Scientist: The target is pyrrolidone-carboxylate peptidase 1 from Saccharolobus solfataricus.

Target sequence: MTVLLFGFEPFLEYKENPSQLIVEALNRSTILKEEVKGVILPVEYKKIEDVIVTKIRETKPILTLGIGLAPGRAKITPEKIAINYRYSREGDNAGKKYRGEKIDPLGQDGIFTNIPVEDLVDLLNENGIPAELSLSAGSYLCNNAMYIIIREARKYNSLGGFIHVPLHESYAARIQRSIPSMSLDTMIRGIKLSIEFILTNKNKKENLTLS

Starting nanobody, numbered sequentially along the chain: QVQLVESGGGLVQAGGSLRLSCAASGLTLSTYAIAWFRRAPGKEREFVAAISRGGGSTYYADSVKGRFTISRDHAKNTVSLQMNSLRPEDTAVYYCAAAVLPRYRLYSSAGRYYYWGQGTRVTVSA

Predicted complex (target, then binder):
């Protein structure tokens, strides 16, 4: 079986994207008997849906997890909800921007991940990996990808979610102002532990006792 | 590959003691939450005790609290269940199981535990 792991190419002033580095580090590794397949998404509104839909259909993963950079956040932030909304002041890498359009014209306004993100946050913190729950993945490419990931994962009765990560410390070392960052090693350990947790709970009935 | 193996089961008279051990190959037990479950004849598996990843927290079923103690030996990569004041109703096959869980989920159904041993039989005679 396969874990599908998405990251993003660099965008705006960020010459490297920690999500790409994390995905590349975990690509083709094995976690709890599952192979990780890493895929780097373009930061382009017009392309990301087709890439995500195609990869999920081809791979039929038990878990699809998106990783994105959230500049200014100090902690790893598992995302609870994706919203059916595109809005950005900046264009994507092809110059495209949206001012309130839906991602899916027939879709719900918001959809929750089926990953147990509350437990995941507690697990990460218990292991010394700073984490907190996020209720907003924004309205740019990461939220768009998250929306598509969760929608498609539901079609295949599989798990789908999204985690934002801070800036890499190498970026923070280069700029003049003080900005939150995290070491790549810590972020990789956090994402790996997240995958382990999700896989051990993939048929999760956490609030249902069946015996 | 990954294998959990229980040992220390056997026949004991009521009021006696046994010490069960869970050893692992192919994984480091201290990076997992470890639980003991038991299955009495004709019944479903039930939770007995658990110890958190790293060993900082423990949880016990009400029926064994005060009599059973779960502990880790990191050097030997084992988890033990010390069972004192045994009763006939403790008769069961005892299973070691491993999962990645936060501390407040240690008391969980068997479905939350991913790796399982084959079990060791404990018989407590009157």

Colleague: All the structures and outcomes here are computed rather than measured, so real binding may differ.

Scientist: What does p.Val100Leu do in the binder's CDR3?

Colleague: It is predicted to improve binding. The starting design cannot be placed reliably on the target, whereas Leu100 settles against the target's helical residues Leu193, Glu196 and Phe197, and its backbone hydrogen-bonds to Asn201. Leucine's extra carbon probably lets it reach a hydrophobic patch that valine fills poorly. This variant becomes the reference, which later trials build on and are compared with.

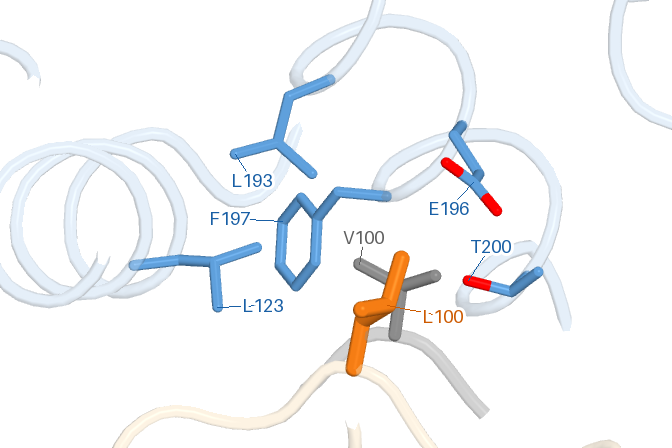
The p.Val100Leu swap, with the old side chain gray, the new one orange, and target residues including Leu193, Glu196 and Phe197 blue. The close-ups each come from a single predicted structure, whose polar contacts are dashed; only those that persist from model to model count as bonds in the text.

Scientist: How about p.Arg112Tyr, also in CDR3?

Colleague: The calculation strongly disfavors it. Arg112 hydrogen-bonds to target Asn207, and with tyrosine no dependable binding arrangement emerges. A rigid, neutral ring may be a poor substitute for a flexible, positively charged donor near target Glu206. Arginine stays.

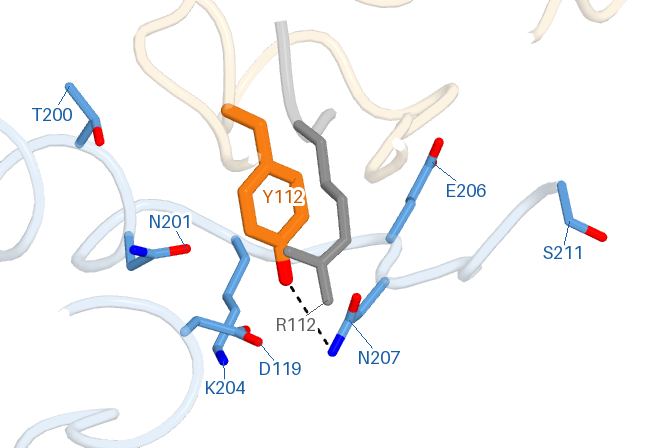
The p.Arg112Tyr swap near target Thr200, Glu206 and Asn207.

Scientist: And p.Leu100Trp?

Colleague: That variant is predicted to bind far worse. Leucine's fit against target Leu193, Glu196 and Phe197 gives way to an uncertain placement of the whole nanobody. The indole is probably too bulky for this patch, so the reference keeps leucine.

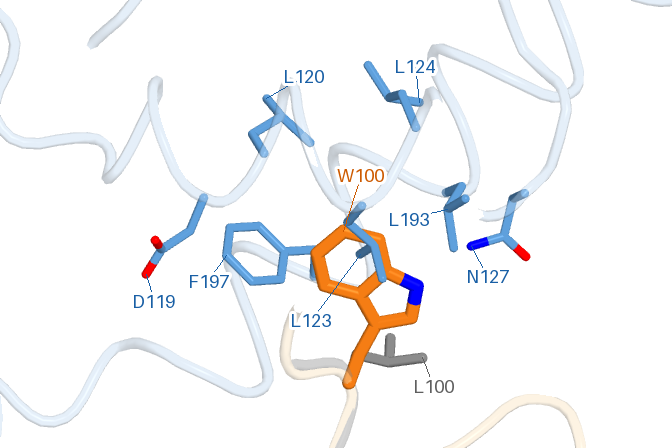
The p.Leu100Trp variant laid onto the reference pose, with target Leu123, Leu193 and Phe197.

Scientist: What happens with p.Arg103Tyr/p.Ser109His in CDR3?

Colleague: The pair is predicted to be highly deleterious. In the reference, Arg103 engages target Glu126 through a salt bridge and a backbone hydrogen bond, while Ser109 hydrogen-bonds to target Glu206. The variant has no convincing docked structure. Tyrosine cannot supply the charge, and histidine may not fit where a small hydroxyl does, but their effects cannot be separated. Neither is kept.

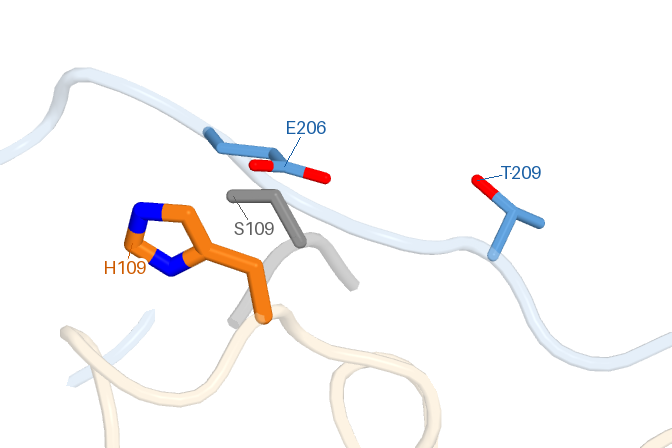
The p.Ser109His swap beside target Glu206 and Thr209.

Scientist: What about p.Leu101Phe/p.Tyr107Val in the same loop?

Colleague: This variant is predicted to bind far better. Leu101 only grazes target Leu123, Glu126 and Asn201, while Phe101 rests against Thr200. Tyr107 has no consistent partner, and Val107 brushes target Leu208. The nanobody also shifts. Its Thr31 gains a hydrogen bond to target Asn127, and its Pro102 moves from target Asp119 to Phe197. Its Arg53 gives up packing against target Asn127 and a hydrogen bond to the Glu126 backbone, forming a salt bridge with Glu126 instead.

The gain may come from this reseating, which pairs charge with charge and proline with an aromatic ring. Neither swap can be credited alone, and both enter the reference.

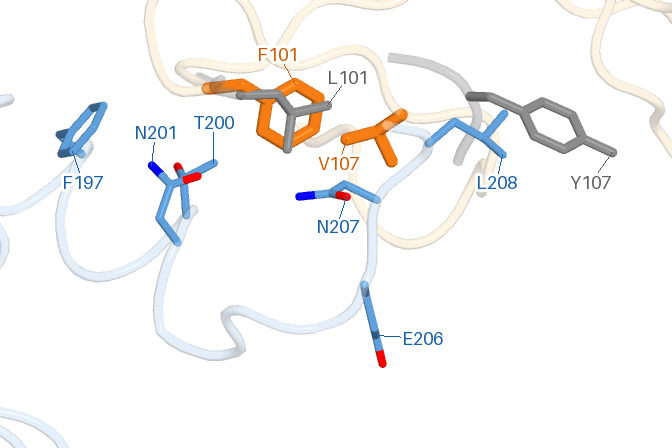
The p.Leu101Phe/p.Tyr107Val swaps, with the old binder laid onto the new pose, near target Phe197, Thr200 and Leu208.

Scientist: How does p.Ser108His fare, next door in CDR3?

Colleague: It is predicted to impair binding severely. Ser108 makes no lasting contact with the target, yet histidine leaves the complex poorly defined. The contacts do not explain this result. Serine stays.

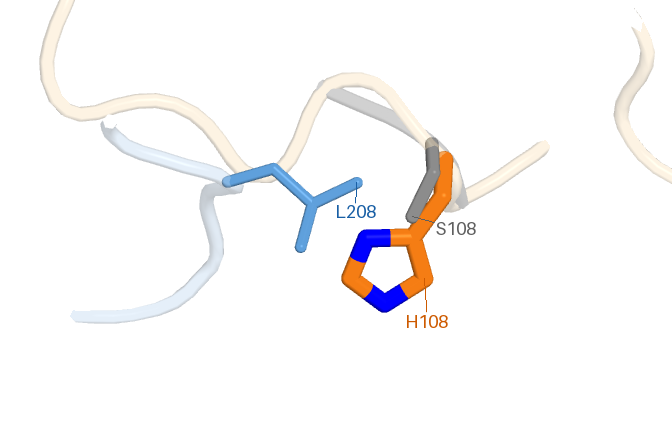
The p.Ser108His variant laid onto the reference pose, near target Leu208.

Scientist: What of p.Tyr32His/p.Tyr59Met, in CDR1 and CDR2 respectively?

Colleague: Together they are strongly disfavored by the calculation. Tyr32 lies against target Glu196 and hydrogen-bonds to it, while Tyr59 leans on Leu210 in a target loop. Neither replacement holds a steady contact. Histidine may be too short to reach the carboxylate, and methionine lacks the broad ring face, though either loss could dominate. Both tyrosines remain.

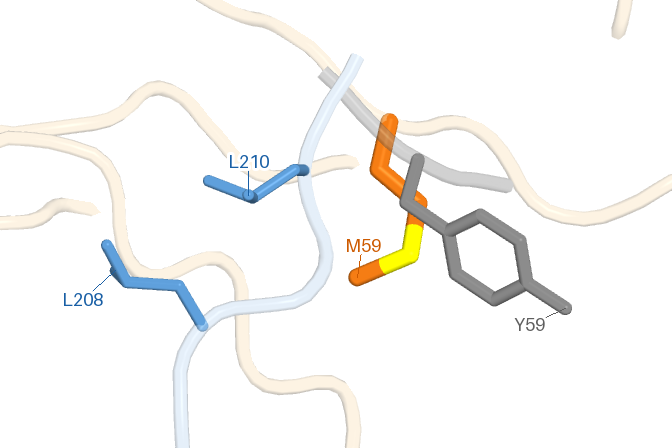
The p.Tyr59Met swap with target Leu208 and Leu210.

Scientist: And p.Phe101Leu/p.Arg103Leu?

Colleague: Much worse binding is predicted. Phe101's packing against target Thr200 becomes a light touch on Phe197, Thr200 and Asn201. Arg103 lies along target Asp122 and Glu126 and forms a salt bridge with the latter, which Leu103 hardly reaches. Binder Arg112 gains a hydrogen bond to target Asn207, evidently without making up the difference. Leucine seems ill suited to that acidic patch, although both swaps may contribute. The reference stands.

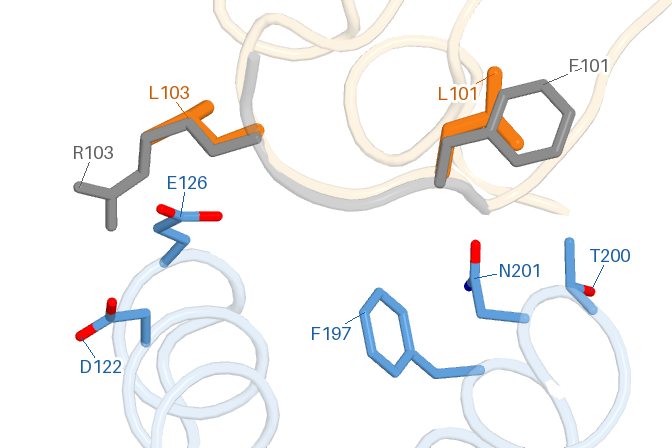
The p.Phe101Leu/p.Arg103Leu swaps with target Asp122, Glu126 and Thr200.

Scientist: What does p.Leu100Val/p.Val107Leu give?

Colleague: It is predicted to be strongly deleterious. Leu100 nestles among target Leu123, Leu193, Glu196 and Phe197, while Val107 just skims target Leu208. After the swaps, no reliable pose is found. Shortening residue 100 is the likelier cause, given the first trial, but Leu107 is not tested alone. Both swaps are dropped.

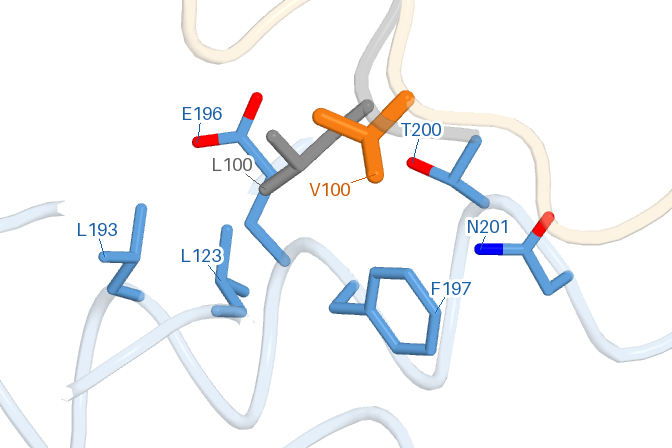
The p.Leu100Val swap, laid onto the reference pose, with target Leu123, Leu193 and Phe197.

Scientist: And the CDR3 combination p.Leu100Val/p.Leu106Asp?

Colleague: The calculation heavily disfavors it. Leu100 fills its hydrophobic patch in the reference, and Leu106 lightly touches the target loop at Leu208, Thr209 and Leu210. The variant's position is unresolved. Aspartate could add to valine's cost by putting a charge beside nonpolar side chains. Both leucines stay.

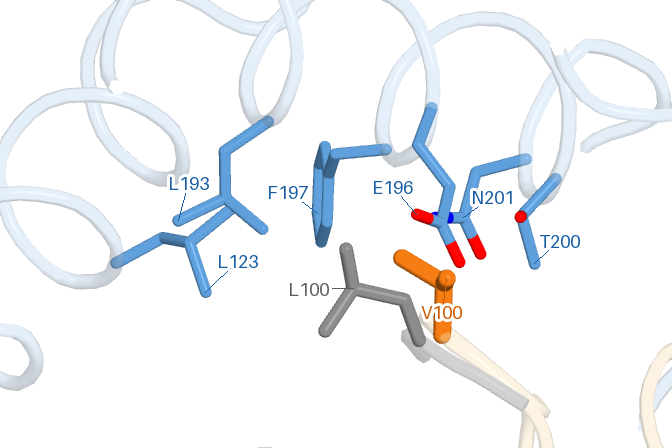
The p.Leu100Val swap, laid onto the reference pose, near target Glu196, Phe197 and Asn201.

Scientist: How does p.Ala99Asn/p.Leu106Trp come out, again in CDR3?

Colleague: It is predicted to bind far worse. Ala99 only just meets target Thr200, and Leu106 skirts target Leu208 through Leu210, yet the variant has no trustworthy placement. Both replacements are larger, so crowding is possible, but such faint contacts cannot establish the cause. Neither is carried forward.

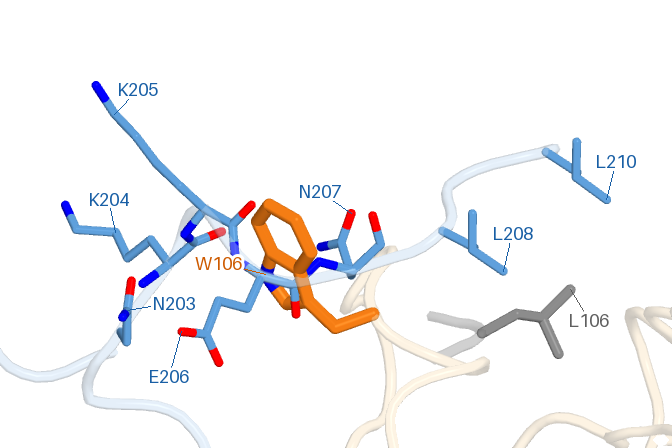
The p.Leu106Trp swap, laid onto the reference pose, with target Asn207, Leu208 and Leu210.

Scientist: What about p.Phe101Leu/p.Leu106Asp?

Colleague: These swaps are predicted to impair binding greatly. The reference has Phe101 against target Thr200 and Leu106 near the target's loop leucines, while the variant does not dock convincingly. Lost ring packing and an awkwardly placed charge are both plausible reasons. Aspartate appears here only alongside other suspect swaps, so its own cost is unknown. The reference is unchanged.

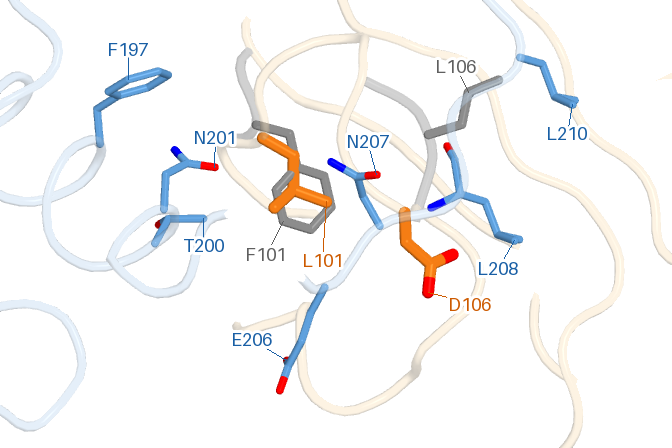
The p.Phe101Leu/p.Leu106Asp variant laid onto the reference pose, with target Thr200, Leu208 and Leu210.

Scientist: What happens with p.Leu100Ile/p.Tyr104Asn in CDR3?

Colleague: The pair is predicted to be beneficial. Ile100 keeps leucine's contacts with target Leu123, Glu196 and Phe197 and the backbone hydrogen bond to Asn201, though it no longer packs against Leu193. Neither tyrosine nor asparagine at binder position 104 engages the target consistently. Isoleucine preserves the size and hydrophobicity that seem to suit the patch, but the contacts do not explain the gain or assign it to either swap. Both join the reference.

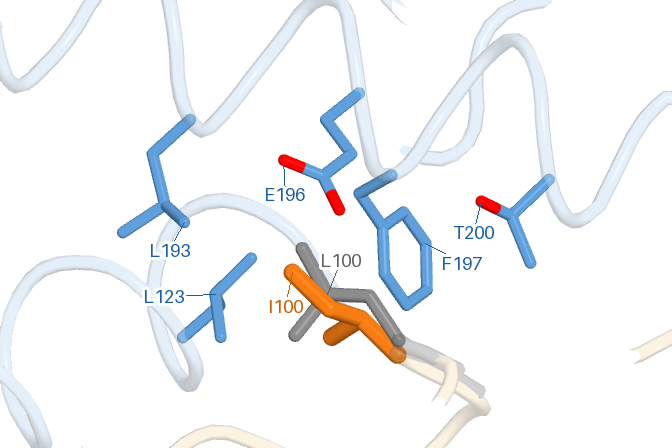
The p.Leu100Ile swap with target Leu123, Leu193, Glu196 and Phe197.

Scientist: And p.Thr31Ile/p.Arg112Phe, spanning CDR1 and CDR3?

Colleague: That combination is strongly disfavored by the calculation. Thr31 sits against target Asn127 and hydrogen-bonds to it. Arg112 now hydrogen-bonds to the backbone of target Thr200 and forms a salt bridge with Glu206. The variant adopts a different pose, with Ile31 on target Leu123, Glu196 and Phe197, and Phe112 on target Leu208. Neither new side chain can make those polar bonds, which probably help set the nanobody's orientation. Threonine and arginine stay.

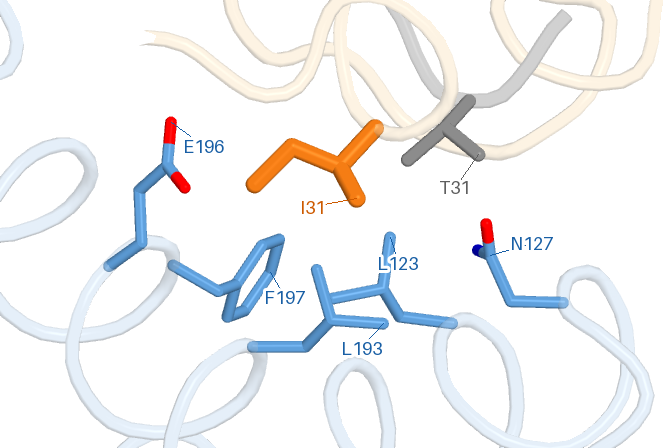
The p.Thr31Ile swap with target Leu123, Asn127, Glu196 and Phe197.

Scientist: What does p.Ile100Phe/p.Phe101Leu do?

Colleague: It is predicted to make binding much worse. Ile100 on the target's hydrophobic patch and Phe101 on target Thr200 give way to an ill-defined complex. A ring at position 100 may be too bulky, as tryptophan suggests, though removing the ring at 101 could also matter. Neither swap is retained.

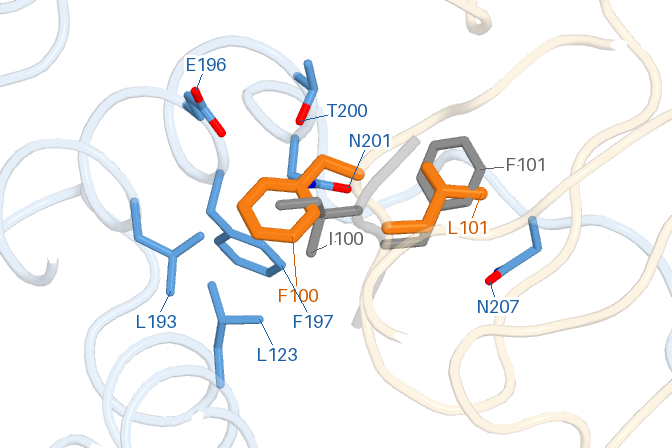
The p.Ile100Phe/p.Phe101Leu swaps with target Leu123, Phe197 and Thr200.

Scientist: How about p.Tyr32Leu/p.Ile100Leu?

Colleague: A large deleterious effect is predicted. Leu32 loses tyrosine's packing and hydrogen bond with target Glu196. Leu100 still meets target Glu196, Phe197 and Asn201, but no longer packs against Leu123. Elsewhere, binder Arg103 loses its salt bridge to target Asp122, and binder Tyr115 comes off target Leu32. Since leucine at 100 serves in earlier references, losing Tyr32 is the likelier cause. The reference holds.

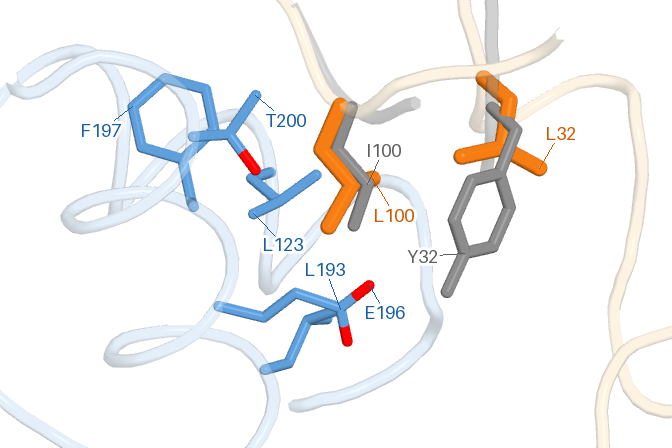
The p.Tyr32Leu/p.Ile100Leu swaps with target Leu123, Glu196 and Phe197.

Scientist: What is the effect of p.Tyr114Phe in CDR3?

Colleague: It is predicted to be about neutral. Tyr114 rests on target Leu32 and Thr200, and phenylalanine keeps the Leu32 contact. The ring appears to do the useful work, with the hydroxyl adding little. With no clear gain, the reference keeps tyrosine.

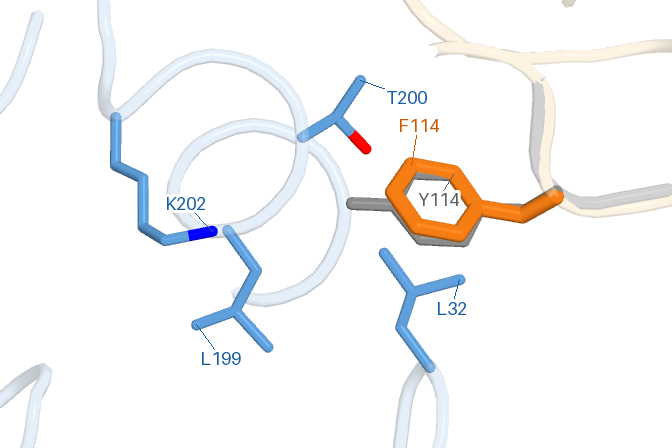
The p.Tyr114Phe swap with target Leu32, Leu199 and Thr200.

Scientist: And p.Tyr115Phe beside it?

Colleague: This one is predicted to bind far worse. Tyr115 lies against target Leu32 and Glu196 and hydrogen-bonds to Glu196, while the variant cannot be placed with confidence. Only the hydroxyl is removed, which suggests that its bond to the glutamate is important. Tyrosine stays.

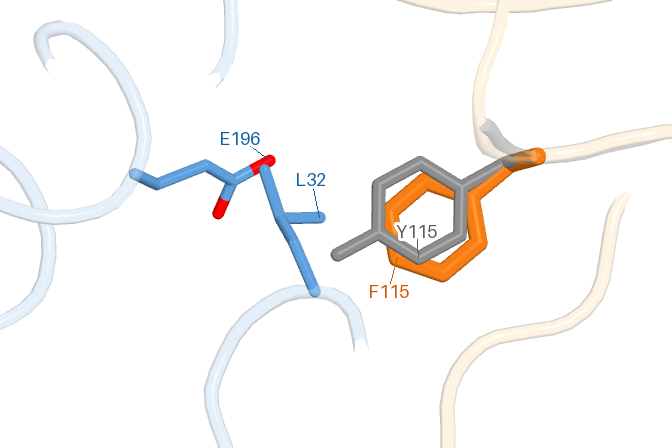
The p.Tyr115Phe variant laid onto the reference pose, with target Leu32 and Glu196.

Scientist: Which design comes out best overall?

Colleague: The one carrying p.Val100Ile/p.Leu101Phe/p.Tyr104Asn/p.Tyr107Val. It is predicted to bind far better than the start, with a confidently modelled interface.

Its sequence: QVQLVESGGGLVQAGGSLRLSCAASGLTLSTYAIAWFRRAPGKEREFVAAISRGGGSTYYADSVKGRFTISRDHAKNTVSLQMNSLRPEDTAVYYCAAAIFPRNRLVSSAGRYYYWGQGTRVTVSA

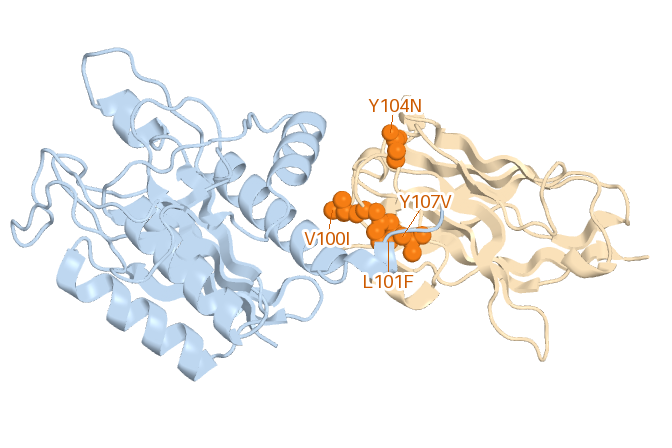
The whole final complex, with the target pale blue, the binder pale orange, and side chains that differ from the start as orange spheres.

Scientist: So what does this target want from a binder?

Colleague: The predictions favor isoleucine or leucine at binder position 100, against the helical patch around target Leu123 and Phe197. Beside it, they favor Phe101 on target Thr200, introduced together with the small Val107, in a pose that sets Pro102 on target Phe197.

Around that core, they favor matched polar partners. The binder's Tyr32 and Tyr115 hydrogen-bond to target Glu196, and its Thr31 to target Asn127. Binder arginines meet target acids: Arg53 with Glu126, Arg103 with Asp122 and Glu126, and Arg112 with Glu206. On the target's loops, binder Tyr59 and Leu106 cover Leu210, and either tyrosine or phenylalanine at binder position 114 covers Leu32.

The calculation disfavors valine or tryptophan at 100, histidine at 108, tyrosine at 112 and removal of the hydroxyl at 115. It also argues against replacing Tyr32, Phe101 or Arg103, or putting aspartate or tryptophan at 106, though that evidence comes only from combined swaps.